# A nanobody against a Butyrivibrio WXG100 protein

The target is a WXG100 family type VII secretion target from Butyrivibrio.

Target sequence: MAETTGFVGMDVTDVDTQVTLLGTVADNMDELVTSVAGLQAPLEENWKGIEATAATDYLNTLATKMADMSENLRAIASWVTTTKEGYEEVAAQGAQAYGGEA

Starting nanobody, numbered sequentially rather than by an antibody scheme: QVQLVESGGGVVQAGGSLRLSCAASGSISPRSILAWYRQAPGNVRRLVAAILTGSKRKNYEDSVRGRFTISRDNAENTVSLQMNSLKPEDTAIYYCNVQSFGRGSGKVYDSWGQGTQVTVSS

Predicted complex (target, then binder):
């Protein structure tokens, strides 16, 4: 009984899957950040004026917000991993006590 | 405030390889994109490859995917572009770029190198 079965704890196998998914989403968002940031130079060279400046400002804002989101996703994944490791430690201690006590 | 200096450009035959290097002077934040752009004759500057300094995630233009590799050396404060299986279509001025993001505000700081010519002969 190394895992808590979801009543007051955590299903560590399912959590590992969700942490992997969070990492994948963050990776995809990082690629989008680079793509959005990469649009600025060609737009600035092809398009001049007040509207072009506004468009590049929106792209900068979008890239910044997406970078923030990616960092938040990784922070959540890190926190979940740390919490899962805490549950695994408690479960290991309990299994040792349970197997020795009866 | 970061100054960038490219090197490694030159003339190479199709199928050949070159390694571009970009030395940065000054601190590069963990919220930055280090990138290579290129500008072919008659065209605008376009993204070729990028690496995020924080997550180290890389991205590539489709036409160079599998042939070019961007890498970063934190100790030497450099970013490199290994270009293999070069084609005449890769002929361009290649520019090193850094873009650094502030949290939340949309503020972006960027710097460009002077560019280095890559010429791929048939």
């Amino acid at each position: 009984m190394a895992e808590t079965t979801g009543f007051v704890g955590m299903d560590v196998t399912d959590v590992d899957t969700q942490v992997t998914l969070l990492g994948t989403v963050a990776d995809n968002m990082d690629e989008l950040v680079t793509s959005v940031a990469g649009l600025q130079a060609p737009l600035e060279e092809n398009w001049k004026g007040i509207e072009a400046t506004a468009a590049t400002d929106y792209l900068n804002t979008l890239a910044t917000k997406m970078a923030d989101m990616s960092e938040n996703l990784r922070a959540i994944a890190s926190w979940v991993t740390t919490t899962k490791e805490g549950y695994e430690e408690v479960a290991a201690q309990g299994a040792q006590a349970y197997g020795g006590e009866a | 405030q970061v100054q960038l200096v490219e090197s490694g450009g030159g003339v190479v035959q199709a199928g050949g390889s070159l390694r571009l290097s970009c030395a940065a002077s000054g601190s590069i934040s963990p919220r930055s994109i280090l990138a290579w752009y290129r500008q072919a004759p008659g065209n605008v500057r376009r993204l070729v490859a990028a690496i995020l300094t924080g997550s180290k995630r890389k991205n590539y233009e489709d036409s160079v995917r599998g042939r070019f590799t961007i890498s970063r050396d934190n100790a030497e404060n450099t970013v490199s572009l290994q270009m293999n299986s070069l084609k005449p279509e890769d002929t361009a001025i290649y520019y090193c770029n850094v873009q650094s993001f502030g949290r939340g505000s949309g503020k972006v700081y960027d710097s460009w190198g002077q560019g280095t010519q890559v010429t791929v002969s048939s």

All structures and effects on binding described here come from computation, not from measurement.

## 1. G102S and R103Y

The first candidate carries two adjacent mutations in the binder's CDR3, G102S and R103Y, and is predicted to be strongly deleterious. In the starting design, R103 lies against target D68, forms salt bridges with D68 and E71, and hydrogen bonds to N72, while G102 only grazes target T64.

Tyrosine cannot pair charges with this acidic patch, and serine allows fewer backbone conformations than glycine. Either could matter, but the candidate has no reliable modelled complex in which to check. The starting design remains the current lead.

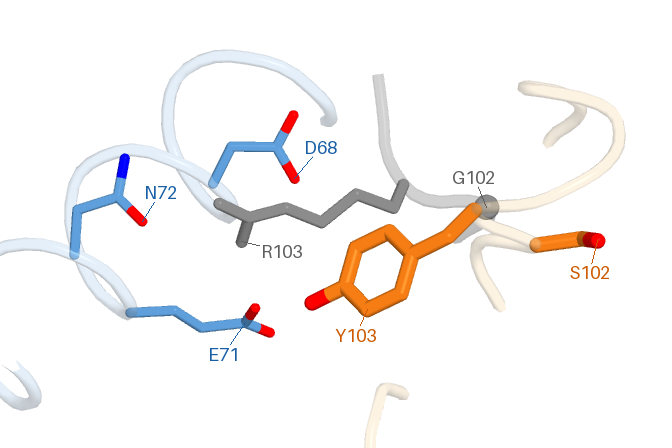
G102S and R103Y are overlaid on the earlier pose near target D68, E71 and N72, with old side chains in gray, new ones in orange and target residues in blue. Dashes in these pictures mark polar contacts in a single prediction; the discussion ignores those that don't recur across predictions.

## 2. N59R and Q99R

Combining N59R in CDR2 with Q99R in CDR3 is also predicted to be strongly deleterious. Both original residues are neutral amides. N59 hydrogen bonds to target T34, S35 and the backbone of E31, and Q99 to target Q40.

Arginine is longer and its side chain cannot accept hydrogen bonds, so it may be a poor substitute at such close range. The candidate cannot be placed on the target with confidence, and neither mutation is kept.

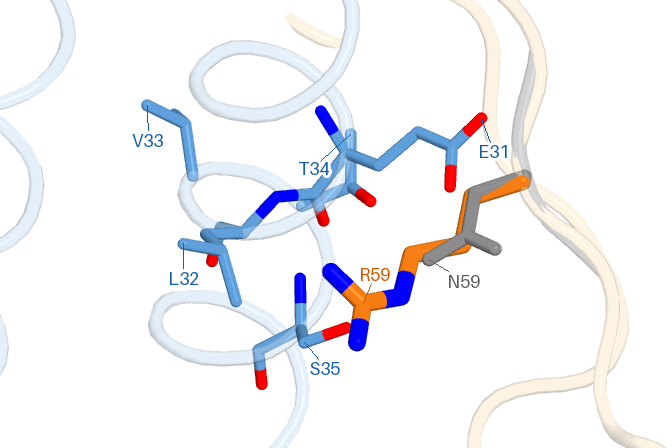
N59R is superimposed on the earlier pose beside target E31, T34 and S35.

## 3. R57N and G104K

This candidate pairs R57N in CDR2 with G104K in CDR3, and the predicted effect is deleterious. R57 rests on target D27 and D30 and forms salt bridges with D27 and E31. Asparagine stays against target D27 and hydrogen bonds to its backbone and to N28, but gives up the charge pairing. The backbone hydrogen bond from G104 to target D68 disappears, and lysine finds no lasting partner.

Elsewhere, binder R31 and S55 gain contacts while L52 and N59 lose some. The new interactions apparently fail to replace the old, although the cost cannot be assigned to either mutation. Both are dropped.

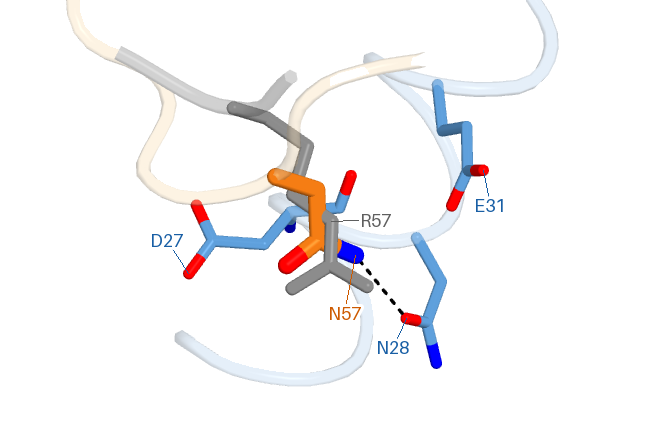
R57N is shown near target D27, N28 and E31, with the old binder laid onto the new pose.

## 4. Q99V

On its own, Q99V in CDR3 is predicted to be deleterious. Glutamine reaches target Q40 and hydrogen bonds to it, whereas the shorter, nonpolar valine makes no persistent contact. This suggests that reach and a polar tip are useful here, and the current lead keeps Q99.

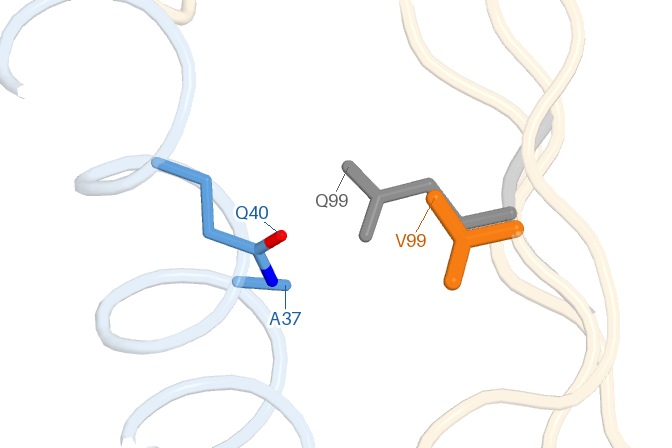
Q99V is shown with target A37 and Q40.

## 5. A50L

The CDR2 mutation A50L is predicted to be strongly deleterious. The alanine methyl group sits against T34 on a target helix, and with leucine in its place no dependable binding arrangement emerges. Crowding is a likely cause, since a larger hydrophobic side chain helps only where there is space to fill. Alanine stays.

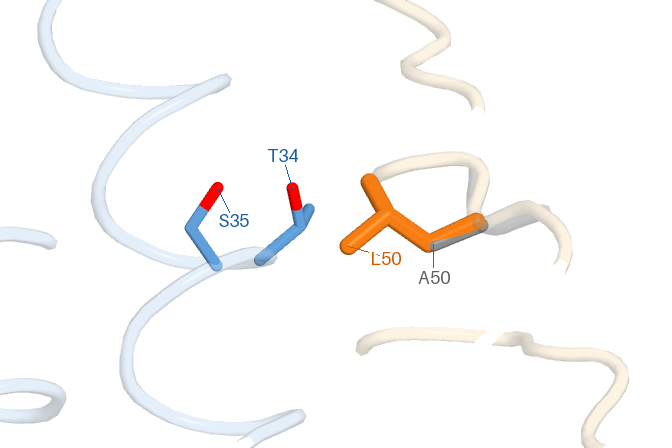
A50L is overlaid on the earlier pose next to target T34 and S35.

## 6. F101V and S105D

Together, the CDR3 mutations F101V and S105D have a strongly deleterious predicted effect. F101 covers target V33, A63 and T64, whose methyl groups offer a nonpolar surface, while S105 has no stable contact.

Valine may be too short to cover that surface, and aspartate adds negative charge to a loop that faces acidic target residues. Without a trustworthy structure for the candidate, these explanations cannot be separated. The current lead is unchanged.

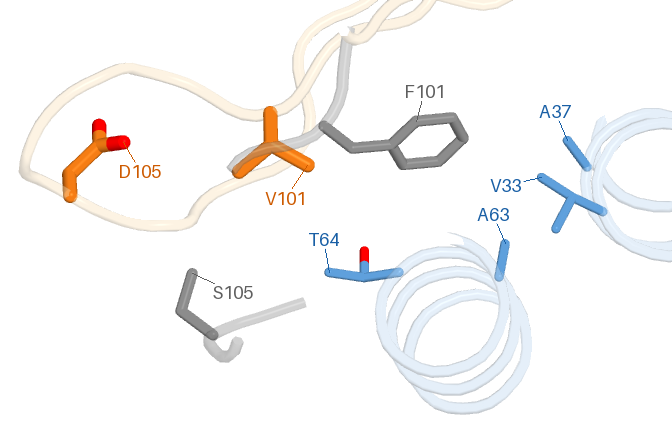
F101V and S105D are placed on the earlier pose with target V33, A37, A63 and T64.

## 7. L52V and G104P

L52V in CDR2, joined by G104P in CDR3, is predicted to be strongly deleterious. L52 leans on target D30 and T34, and G104 hydrogen bonds through its backbone to target D68.

Valine shortens the reach of position 52. Proline restricts the loop and lacks the backbone NH that glycine can offer a carboxylate. Either might explain why the modelled complex becomes uncertain, and both are discarded.

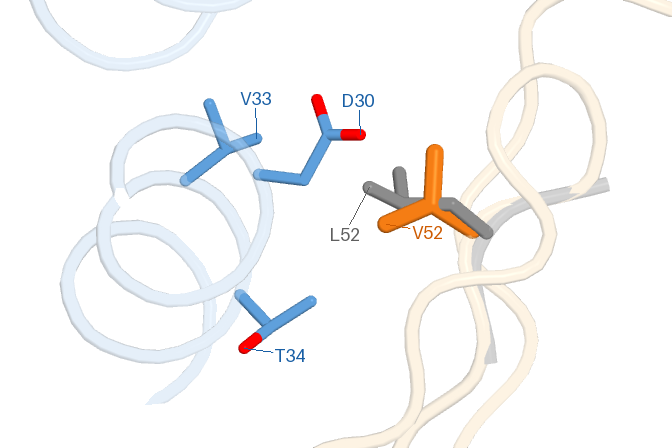
L52V is superimposed on the earlier pose beside target D30, V33 and T34.

## 8. N59G

The single CDR2 mutation N59G is predicted to be strongly deleterious. It removes the amide that bonds to target T34, S35 and the E31 backbone, and the binder no longer has a well-defined placement. N59 therefore looks like a polar anchor on this helix, although the added flexibility of glycine could contribute to the loss. Asparagine is retained.

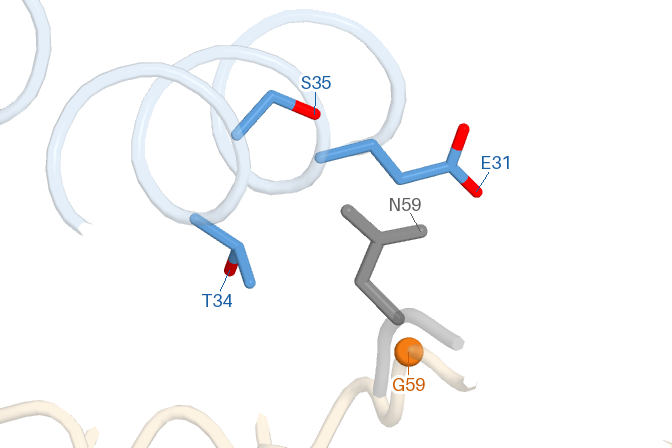
N59G is shown with target E31, T34 and S35.

## 9. R103A

Trimming a CDR3 side chain with R103A is predicted to be neutral. Alanine loses the salt bridges to target D68 and E71 and the hydrogen bond to N72, and binder I33 also slips away from target V33.

The contacts do not explain this tolerance. One possibility is that binder R31, which also pairs with target D68 and E71, serves the patch well enough. The result suggests that the first candidate suffers from something other than the mere loss of arginine. With no gain from the mutation, the current lead keeps R103.

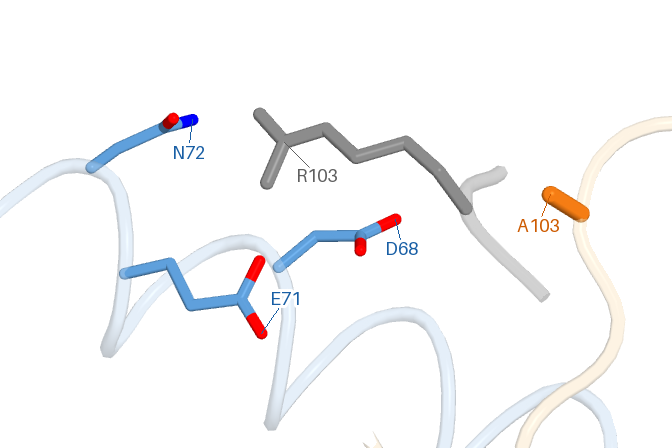
R103A is shown opposite target D68, E71 and N72.

## 10. N59H and Q99V

For N59H in CDR2 combined with Q99V in CDR3, the prediction is strongly deleterious. The mutations replace the amides that bond to target E31, T34, S35 and Q40, and no reliable complex results.

Q99V alone carries a smaller penalty, which points to an added cost from histidine. Its ring can form hydrogen bonds, but probably not with the geometry of asparagine. Neither mutation is carried forward.

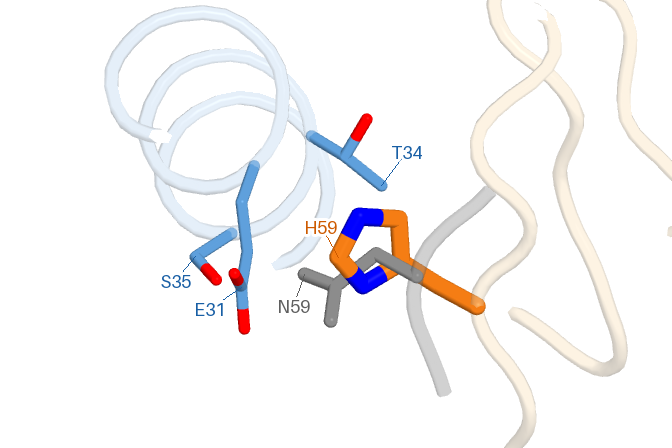
N59H is shown beside target E31, T34 and S35.

## 11. F101L

In CDR3, F101L is predicted to be beneficial. Where phenylalanine spreads across target V33, A63 and T64, leucine rests mainly on A63. Binder R31 gains a contact with target A67, while L52 loses its contact with target T34.

The gain is not explained by more contact at position 101. A smaller, flexible hydrophobic side chain may instead let the surrounding loops settle more comfortably. Valine is smaller still, but it branches next to the backbone and appears only alongside S105D, so its own effect is unknown. The F101L candidate becomes the current lead.

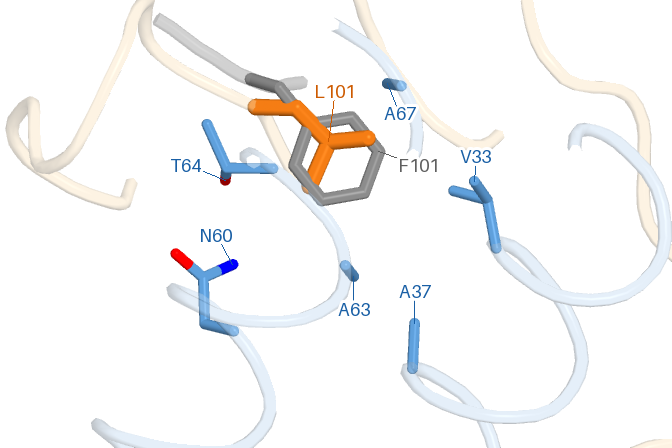
F101L is shown among target V33, A37, N60, A63, T64 and A67.

## 12. L52Y

Made in the new lead, the CDR2 mutation L52Y is predicted to be deleterious. Leucine here touches target D30 and V33, whereas tyrosine keeps only D30. Binder R57 also loses its salt bridge to target E31, although R31 gains a hydrogen bond to the backbone of target T64.

The larger ring seems to fit less well against the helix and may disturb the neighbouring charge pair. L52 is kept.

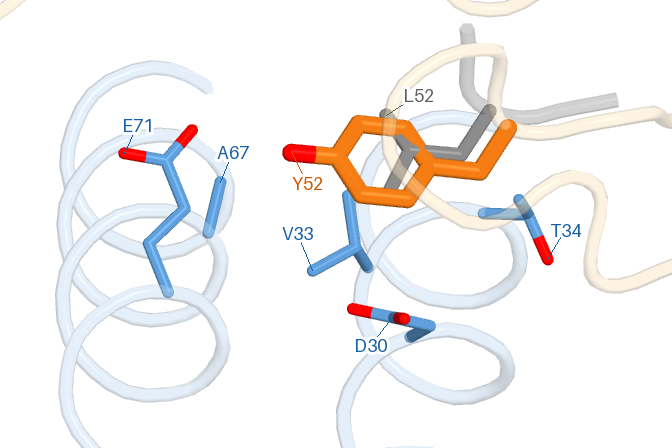
L52Y is shown with target D30, V33, T34, A67 and E71.

## 13. I51Y and S55R

Two CDR2 mutations, I51Y and S55R, are together predicted to be beneficial. I51 has no consistent contact, and tyrosine only brushes target T34. At position 55, a hydrogen bond from serine to target D30 gives way to a salt bridge, and arginine lies along both D30 and target R74, despite the like charge of the latter.

Nearby, binder R57 gains a hydrogen bond to target N28 but loses its salt bridge to D27 and its contact with D30. Binder N59 releases the backbone of target E31. The contacts make S55R the more plausible source of the gain, but this candidate does not isolate it. Both mutations join F101L in the current lead.

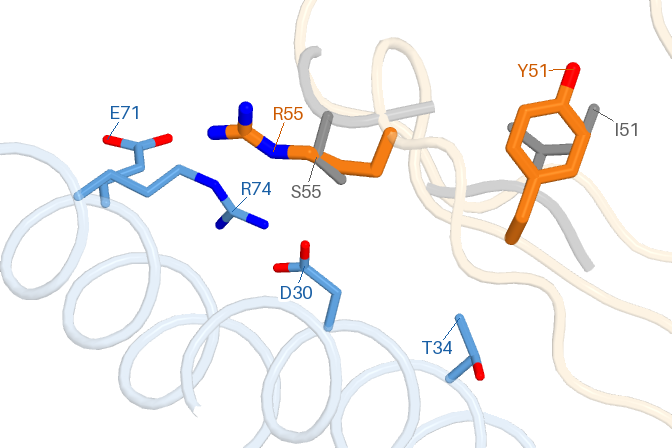
I51Y and S55R are shown with target D30, T34, E71 and R74.

## 14. R57Y

The predicted effect of R57Y in CDR2 is deleterious. Arginine lies across target D27 and E31, hydrogen bonds to N28 and forms a salt bridge with E31. Tyrosine preserves only the contact with target D27. In line with the third candidate, this acidic stretch appears to prefer a long, positive side chain, and R57 stays.

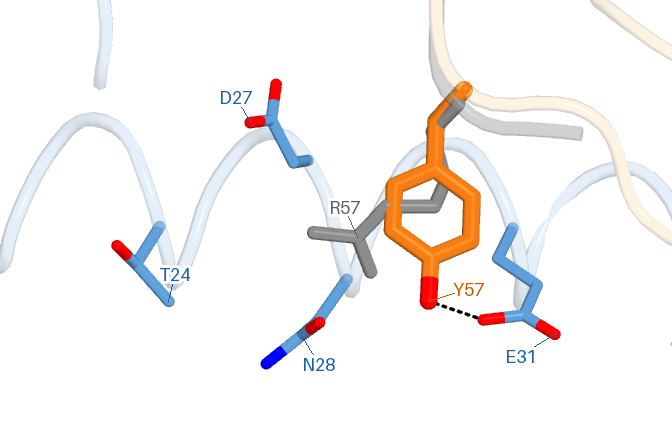
R57Y is shown near target T24, D27, N28 and E31.

## 15. L101F

Restoring the original CDR3 residue with L101F is predicted to be strongly deleterious. In the current lead, leucine only skims target V33, N60, A63, T64 and A67, whereas phenylalanine presses against V33, A63 and T64. Binder Q99 gains a hydrogen bond to the backbone of target A37, and R103 settles against target D68. Binder R57 regains its salt bridge to target D27 at the expense of its bond to N28 and its packing against E31.

These exchanges do not account for so large a penalty. Still, leucine is now favored over phenylalanine in two backgrounds, showing that closer contact need not mean better predicted binding. L101 is retained.

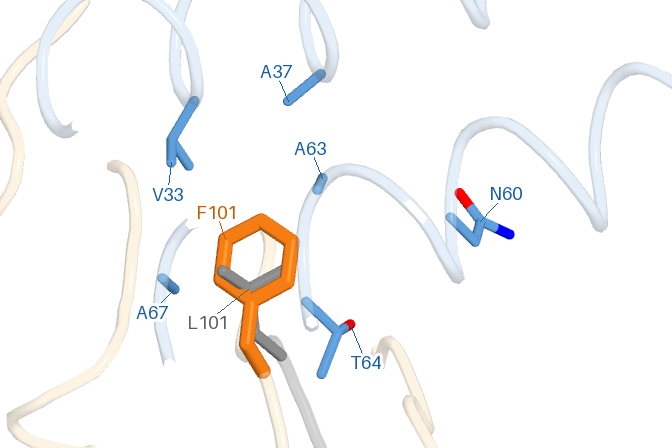
L101F is shown among target V33, A37, N60, A63, T64 and A67.

## 16. Y51Q

Y51Q in CDR2 is predicted to be neutral. Glutamine, like tyrosine, makes only glancing contact with target T34, so the aromatic ring seems dispensable. This fits a larger role for S55R in the earlier gain, although removing isoleucine could itself have helped. The current lead keeps Y51.

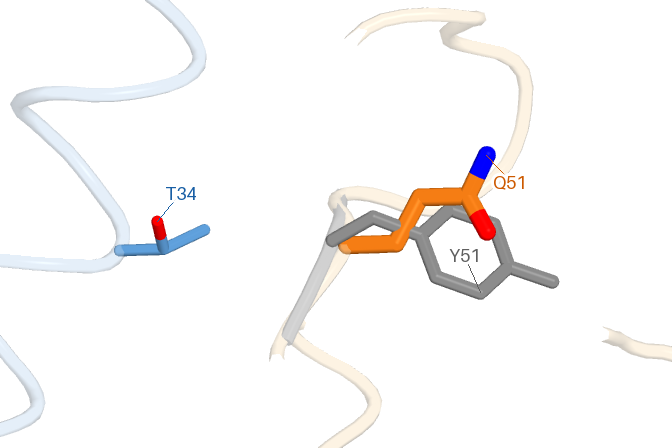
Y51Q is shown next to target T34.

## 17. S105T

The CDR3 mutation S105T is predicted to be strongly deleterious. Serine scarcely reaches target T61, yet with threonine the binder has no convincing placement. So faint a contact does not explain the result. The added methyl group may interfere with the shape of the loop, and serine is kept.

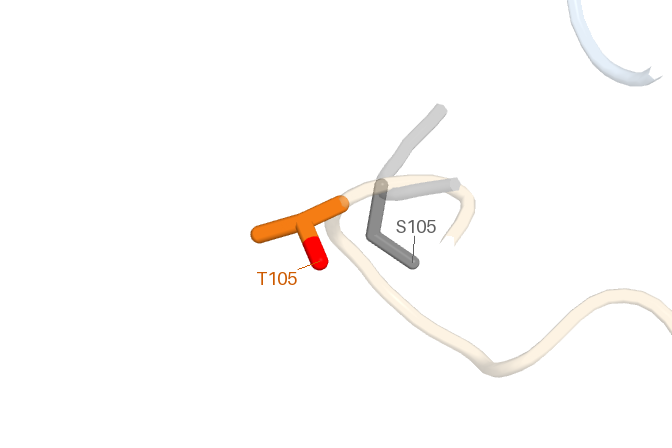
S105T is overlaid on the earlier pose, with no target residue close enough to be drawn.

## 18. I33W and V108S

A candidate with I33W in CDR1 and V108S in CDR3 is predicted to be strongly deleterious. Binder I33 fits against target V33 and T34, and V108 against target N60.

Tryptophan may overfill the first site, while serine offers less nonpolar surface at the second. The modelled complex is too uncertain to distinguish these effects, and neither mutation is adopted.

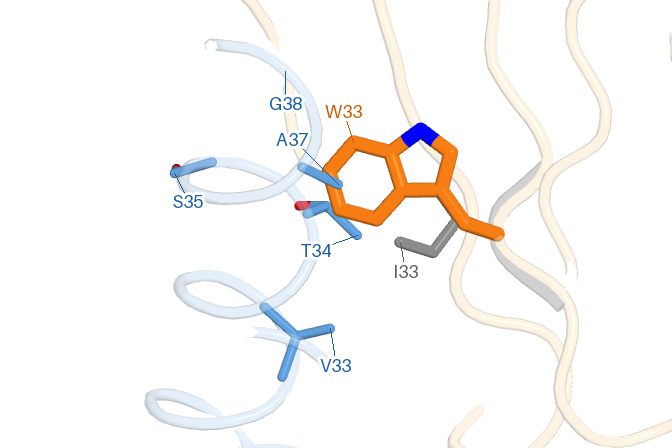
I33W is placed on the earlier pose beside target V33, T34, S35, A37 and G38.

## 19. R55K

Exchanging one positive CDR2 residue for another, R55K is predicted to be neutral. Lysine still lies against target D30 and R74, close to the positive charge of R74, but lacks the salt bridge to D30. That particular bridge thus seems unnecessary, and the length or overall charge shared by the two side chains may matter more. The current lead keeps R55.

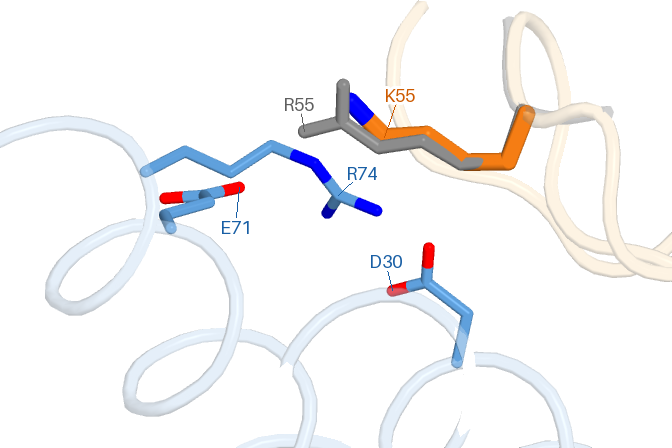
R55K is shown with target D30, E71 and R74.

## The final design and what the target favors

The best design is candidate 13, which carries I51Y, S55R and F101L. Its interface is modelled with confidence, and it is predicted to be a large improvement on the starting nanobody.

Final sequence: QVQLVESGGGVVQAGGSLRLSCAASGSISPRSILAWYRQAPGNVRRLVAAYLTGRKRKNYEDSVRGRFTISRDNAENTVSLQMNSLKPEDTAIYYCNVQSLGRGSGKVYDSWGQGTQVTVSS

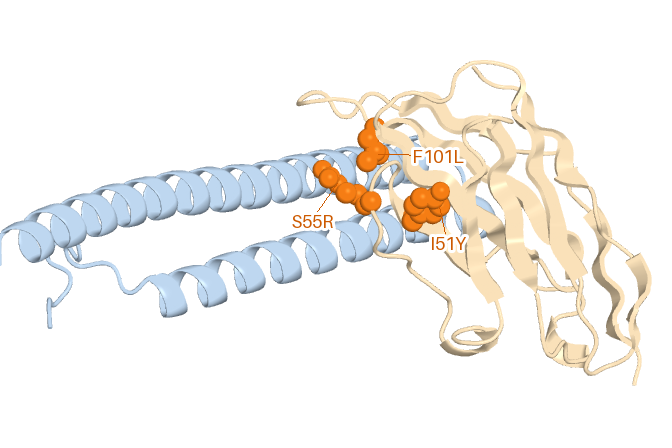
The final complex shows the target in pale blue and the binder in pale orange, with the side chains changed by I51Y, S55R and F101L as orange spheres.

The predictions favor a close fit around target V33, T34 and S35, with a small residue at binder position 50, aliphatic side chains at 33 and 52, and asparagine at 59. Every candidate that replaces N59 fares much worse. Glutamine at 99 supplies hydrogen bonds to target Q40 and N60, and at 101 leucine is preferred to phenylalanine despite its lighter contact.

Near target D27, D30 and E31, the predictions favor long, positive side chains: arginine at binder position 57, and arginine or lysine at 55. Binder R31 pairs with target D68 and E71, and framework residues Y37, Q39, V44, R45, L47 and W112 meet the target from G38 to E45, but no mutation tests their importance. Binder position 51 accepts glutamine as readily as tyrosine, and 103 tolerates alanine in the starting design.

The changes to avoid, according to the predictions, are added bulk at binder positions 50 and 52 and possibly 33, loss of the amides at 59 and 99, and loss of the charge at 57. The small CDR3 residues also call for caution. S105 does not tolerate even threonine, and G102 and G104, though changed only alongside other mutations, are never replaced without a predicted loss.